Design review of a minibinder against a bacterial metallopeptidase family protein

The target is a bacterial metallopeptidase family protein, or possibly one domain of it.

Target sequence: MTFKVSKEEFERLVGKAVDALPRKFAKILKEEVPVVVRFRPARDEKKNLGLEEDELLLGLSTGPVKGGRVLEDSGGQEPPMIHLFQGDIEESSDSRAGLEREVRMTLIHELGHYLGMTEEDMERLGYE

Starting binder, 76 residues: PINGDMSFAEMFRYMDESLAGIEDPAERIEAFLEELRRALERAETEEERRRLEQAIRVAEWMLRQGPEVSDGVVVA

Folding the sequences together gives this model.
């Protein structure tokens, strides 16, 4: 039913997905917006998004968007970060090829939110 | 040694590999922060400084998180 890989293999797959993006986007992910691999979202993260516990959350973009204003009076400014949830992504996939596609598509959607891209533009980048 | 030309993955891999002898995750991140701050002092360009400052913010954020979040691995 699901296709699963080791933690280390998933991390390598994400690195490959980043490197396969057009150079300008790969540079952003290597120098501006870190990509963090986690296994499952925290319960509070899903609750804050209005998701039920049995709903999948494949990725999450946190912190300010590109060029976003950071309020100096807010305590503990969060850096921009993209989170990918290995367990949730694996549950949405049933093959290695499917897993790799889901990693790429999830990564693009989270990057697109950071960059203000349209859904159409994100889909186009994902099928290149 | 850490420098401002490294990607985030390279910087954080340094923490996982070169500081692996520090078993407590919080202590390891704190040692990593010290290394990042020293690299920041030696940075020569604004681009290098910006990358190091961002890595510092990420590492500080990791220290504030609970175990479910702080176990994440920076891959890019």
């Amino acid at each position: 039913m699901t296709f699963k890989v080791s933690k280390e293999e998933f991390e390598r797959l994400v690195g490959k997905a980043v490197d396969a993006l057009p150079r300008k986007f790969a540079k952003i992910l290597k120098e501006e917006v870190p990509v963090v691999v986690r296994f499952r979202p925290a319960r509070d993260e899903k609750k804050n998004l209005g998701l039920e516990e049995d709903e999948l959350l494949l990725g999450l973009s946190t912190g300010p968007v590109k060029g976003g204003r950071v309020l100096e009076d807010s305590g503990g400014q969060e850096p921009p970060m993209i989170h990918l949830f290995q367990g949730d992504i694996e549950e949405s996939s049933d093959s290695r090829a499917g897993l790799e596609r889901e990693v790429r598509m999830t990564l693009i959607h989270e990057l697109g939110h950071y960059l203000g891209m349209t859904e159409e533009d994100m889909e186009r980048l994902g099928y290149e | 040694p850490i420098n401002g030309d490294m990607s985030f993955a390279e910087m954080f891999r340094y923490m996982d590999e070169s500081l692996a002898g520090i078993e407590d995750p919080a202590e390891r991140i704190e040692a990593f922060l010290e290394e990042l701050r020293r690299a920041l002092e030696r940075a020569e360009t604004e681009e290098e400084r910006r990358r190091l400052e961002q890595a510092i913010r990420v590492a500080e954020w990791m220290l504030r998180q609970g175990p479910e979040v702080s176990d994440g691995v920076v891959v890019a």

The site centers on the target strand from V35 to R38. Around it lie helical residues such as E11, V14, V18 and K30 to E32, and a loop and strand running from E78 to H83. The binder meets this surface with its first helix, third helix and C-terminal strand. All structures and binding outcomes here are computed, not measured. Each candidate is made from, and compared with, the best design so far, called the reference.

1. V73S/A76V is predicted to weaken affinity for the target. In the binder strand, S73 trades packing against target E11 for hydrogen bonds to K7 and E11. V76 reaches target K30 but loses the backbone hydrogen bond to V35, and binder R51 loses its salt bridge to target E31. Poorer strand pairing may contribute, though neither mutation is tested alone.

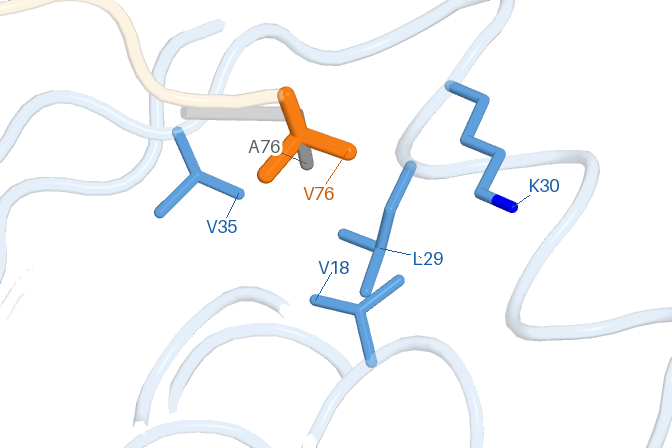
A76V is shown with the old side chain in gray, the new one in orange, and target V18, L29, K30 and V35 in blue. These views use one predicted model apiece and draw its polar contacts as dashes; the description keeps to bonds found in a majority of the models.

2. E47R/A76I has essentially no effect on predicted binding. On the third helix, R47 turns a like-charge approach to target E31 into a salt bridge. The pose also shifts: I76 leaves target V18 for E11, V14 and V37, while binder V73 loses its backbone bond to target V37. Gains and losses may cancel, and the reference stays.

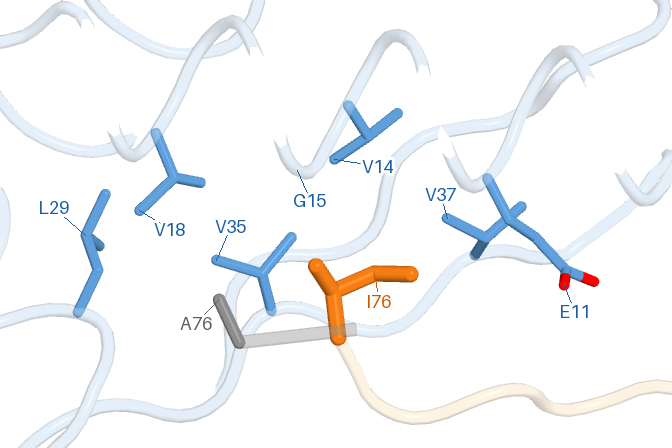
A76I is shown among target E11, V14, V18, V35 and V37.

3. With A9S/A76D, the binder is expected to hold the target far more loosely. No reliable bound arrangement emerges. Binder A9 has no steady contact in the reference, whereas A76 rests against target V18 and V35, so a charge on that hydrophobic patch is the likelier cause.

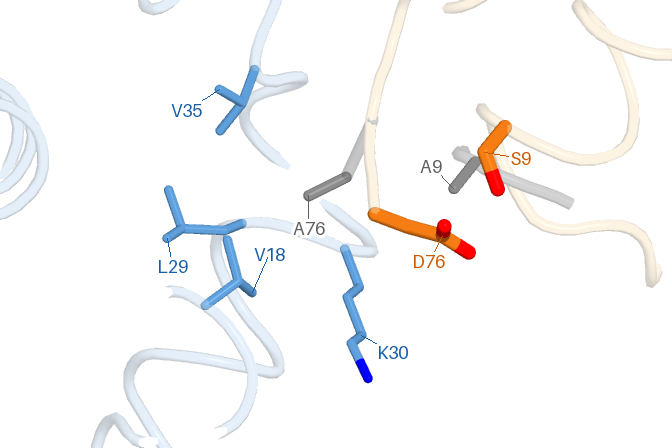
A76D and A9S are shown with target V18, L29, K30 and V35.

4. Set against the reference, Q54Y/E68D is inferior in predicted binding. Y54, on the third helix, keeps the hydrogen bond to the target E32 backbone but lies against P34 instead of P80. Loop residue D68 gains contacts with target R38 and A42. Binder F8, however, loses target K30, E31 and E32, which may outweigh those gains.

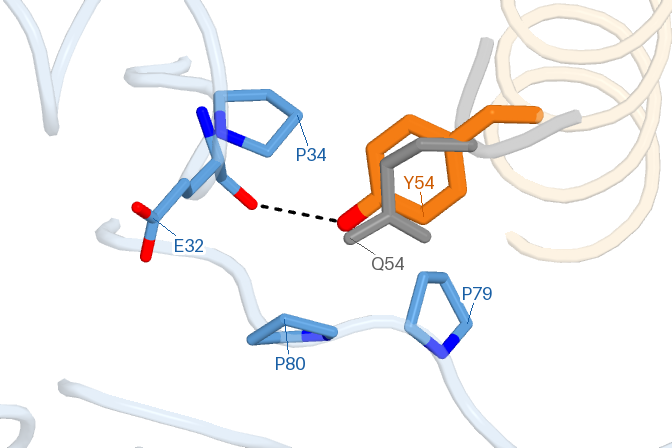
Q54Y is shown beside target E32, P34, P79 and P80.

5. W61E/V73W lowers predicted affinity. On the third helix, W61 covers target E78, P79, M81 and H83, whereas glutamate packs against only P79 and brings a like charge near E78. W73 keeps its strand pairing and adds contact with target K7. Loss of the broad aromatic surface at binder position 61 is the more plausible cost.

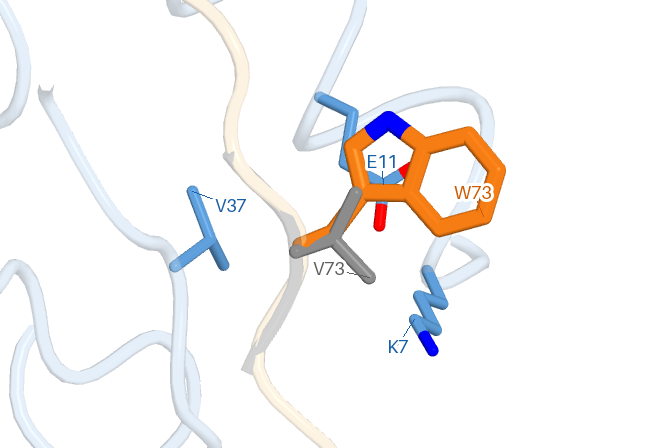
V73W is shown beside target K7, E11 and V37.

6. R51S/V74P is unfavorable for modelled binding. Binder S51 only grazes target E31, giving up the salt bridge. P74 sits closer against target P34 and V36 than valine does, but neighboring binder V73 loses target E11 and its backbone bond to V37. Proline restricts the backbone and may distort the paired strand.

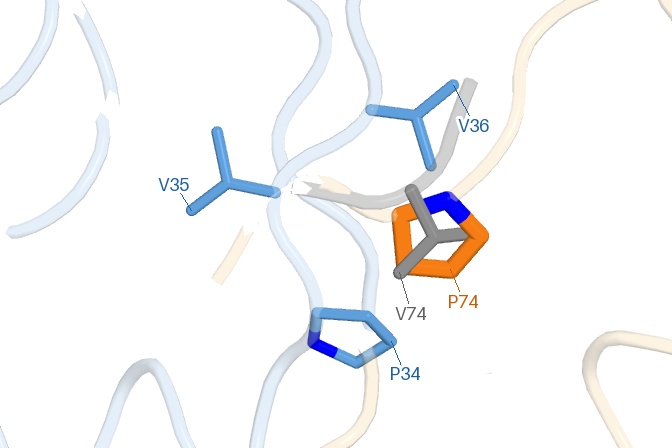
V74P is shown against target P34, V35 and V36.

7. With R57L/V75W, the binder is predicted to bind far more loosely. L57 touches target P79, as the arginine does. W75 keeps its backbone bond to target V35 but no longer packs against that residue. Binder A76 also loses target V18, and W61 loses target E78 and P79, suggesting that the bulky ring unsettles the wider interface.

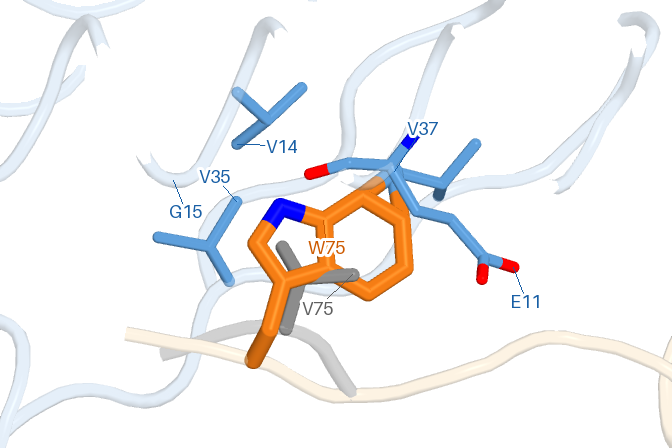
V75W is shown among target E11, V14, V35 and V37.

8. Compared with the reference, R51E/V73L is far inferior in computed binding. L73 reproduces the valine's contacts, but E51 has no steady partner where arginine pairs with target E31. Binder F8 and Q54 also lose target E32 and P80, respectively. An acid facing this acidic stretch of the target is probably repelled.

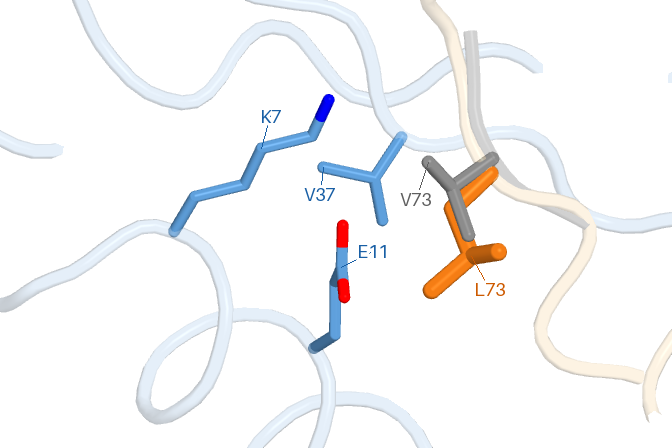
V73L is shown with target K7, E11 and V37.

9. E68N/V74R weakens predicted affinity. N68 drops a faint contact with target A42. R74, replacing a lightly engaged valine, forms a salt bridge to target E11 and a backbone bond to V37, but approaches the positive K7. That repulsion may offset the gains, as may the packing lost by binder F8, R51 and Q54.

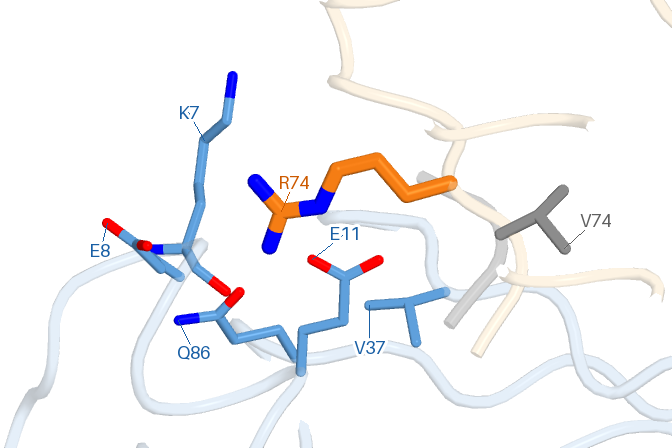
V74R is shown near target K7, E11 and V37, with the old binder laid onto the new pose.

10. R51K/R64A is about neutral for predicted binding. K51 still lies against target E31, though without the salt bridge, and A64 gives up only glancing contacts with target G76 and Q77. Neither of these third-helix arginines appears essential. The mutations are not carried forward.

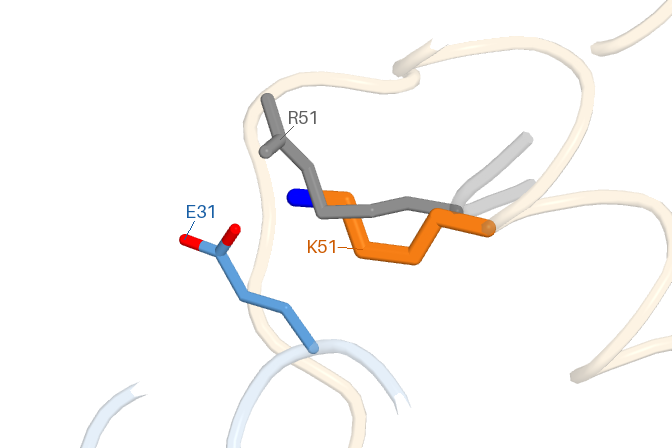
R51K is shown beside target E31.

11. With V69E/V75H, the binder is expected to bind far more weakly, and it cannot be placed with confidence. In the reference, binder V69 touches target R38, and V75 nestles among target E11, V14, V35 and V37. A larger, polar histidine probably suits that valine-rich pocket poorly, although V69E may contribute.

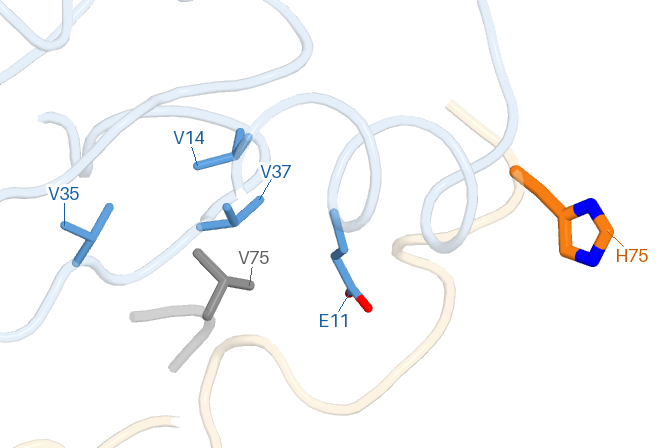
V75H is laid onto the earlier design's pose among target E11, V14, V35 and V37.

12. Against the reference, S7W/Q54Y shows inferior predicted binding. In a binder loop, W7 lies against target E31, where serine only brushes K30. Y54 adds a hydrogen bond to the target P80 backbone and packing with P34 and P79. Yet binder F8 loses target K30 and E32, as in candidate 4, suggesting that Y54 gains contacts at the expense of F8.

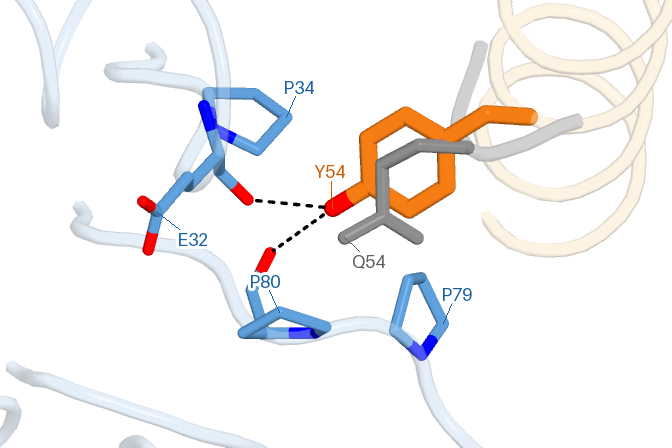
Q54Y is shown with target E32, P34, P79 and P80.

13. W61K/R64H sharply weakens predicted affinity. No dependable pose remains, so the new contacts are unknown. Binder R64 is peripheral and tolerates alanine in candidate 10, which points toward the loss of W61. A flexible, charged lysine is unlikely to replace its ring over target P79, M81 and H83.

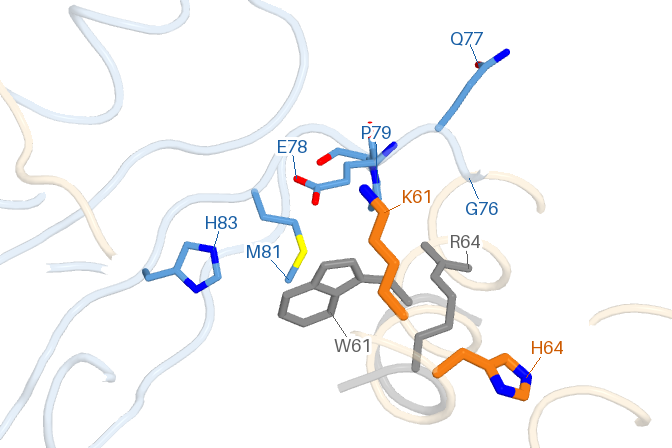
W61K and R64H are laid onto the earlier design's pose beside target G76 to P79, M81 and H83.

14. S7T/D16R is favorable for predicted binding. Binder T7 only brushes target K30, as serine does, and position 16 on the first helix has no steady target contact before or after. The contacts do not explain the gain. Both mutations are carried into the new reference.

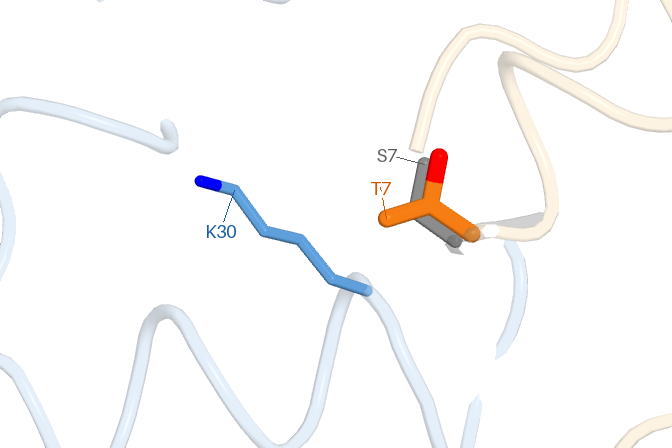
S7T is shown near target K30.

15. With R51L/E68R, the binder is predicted to bind more tightly. L51 keeps the packing against target E31 without a salt bridge. In the binder loop, position 68 exchanges contact with target A42 for a salt bridge to D44. A positive charge plausibly suits this acidic spot, but the two mutations cannot be credited separately. Both join the reference.

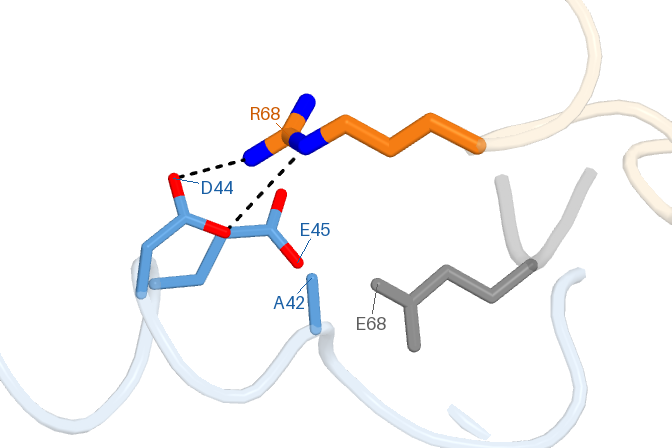
E68R is shown with target A42, D44 and E45.

16. Set against the updated reference, F8D/W61D is far inferior in modelled binding, and no credible complex emerges. Binder F8 normally covers target K30, E31, E32 and P34, while W61 covers target P79, M81 and H83. The aspartates remove both rings and probably add repulsion from nearby target glutamates.

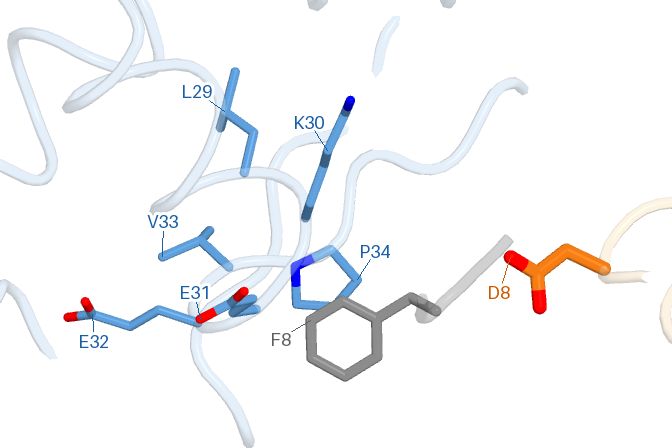
F8D is laid onto the earlier design's pose beside target L29 to P34.

17. F8I/L51R greatly reduces predicted affinity. I8 merely skims the target surface that phenylalanine covers, and the restored R51 finds no steady partner. Binder E47 loses a salt bridge to target K27, and Q54 loses target P80. Hydrophobicity alone seems insufficient at position 8, though giving up L51 may share the blame.

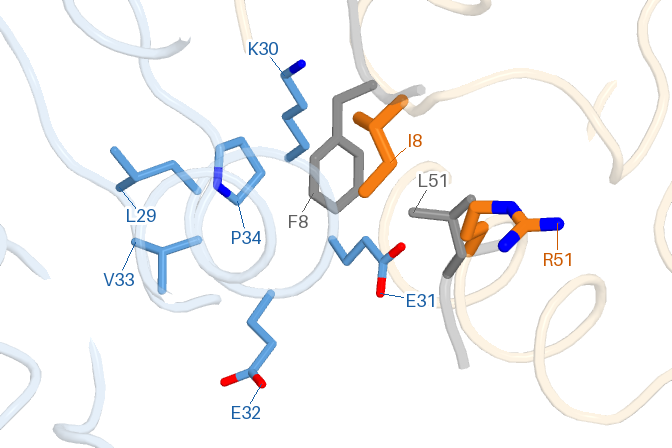
F8I and L51R are shown with target L29 to P34.

18. R64H/A76V is strongly unfavorable for predicted binding. H64 loses only a faint contact with target E78. V76 keeps the alanine's contacts, including the backbone bond to target V35, and adds L29 and K30. These contacts do not explain the drop, although each mutation also appears in an earlier losing candidate.

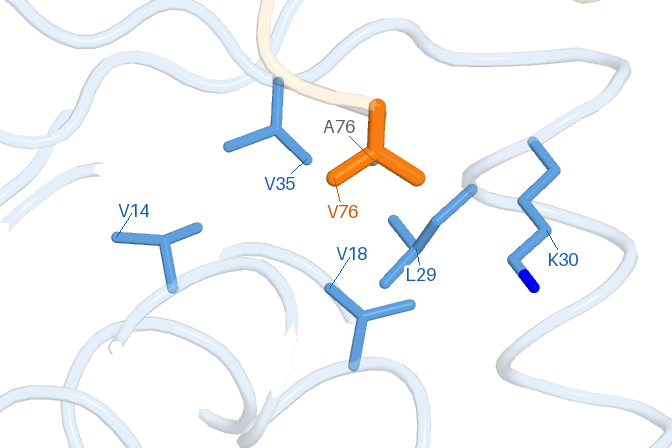
A76V is shown among target V14, V18, L29, K30 and V35.

The best design overall is candidate 15, which carries S7T/D16R/R51L/E68R. Its predicted binding is far better than that of the starting binder, and its interface is modelled with confidence.

Final binder: PINGDMTFAEMFRYMRESLAGIEDPAERIEAFLEELRRALERAETEEERRLLEQAIRVAEWMLRQGPRVSDGVVVA

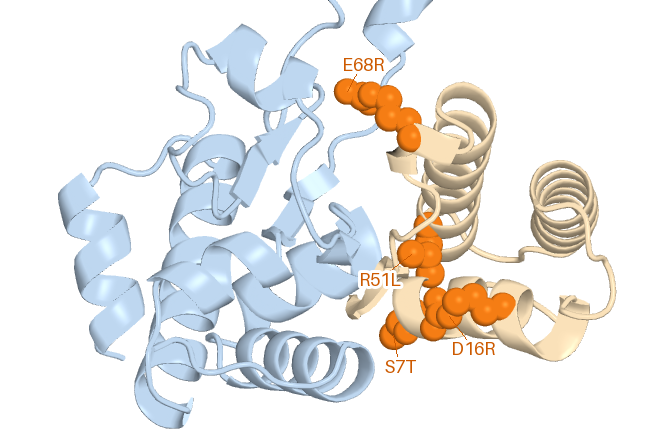
The final complex shows the target in pale blue, the binder in pale orange and the side chains changed from the start as orange spheres.

The predictions favor a binder strand that pairs with the backbone of target V35 and V37 and carries compact hydrophobic side chains: V73, V75 and A76. Candidates with proline or arginine at 74, a large ring at 75, or valine or aspartate at 76 all fare worse. Isoleucine at 76 breaks even, in a shifted pose and alongside E47R.

They also favor aromatic anchors, with binder F8 against target K30 to E32 and P34, and binder W61 over target P79, M81 and H83. Binder Q54, R57 and V58 support the latter patch. Charged replacements of either anchor are best avoided, as are isoleucine at 8 and tyrosine at 54.

At the edges, the favored design has leucine at 51 against target E31 and arginine at 68 paired with target D44, and it keeps T7 and R16, whose benefit is unexplained. Position 51 appears to need packing more than a salt bridge, and an acid there is disfavored. Because the mutations come in pairs, these preferences remain inferences. Throughout, added contacts bring no predicted gain when the strand pairing or the aromatic anchors give way.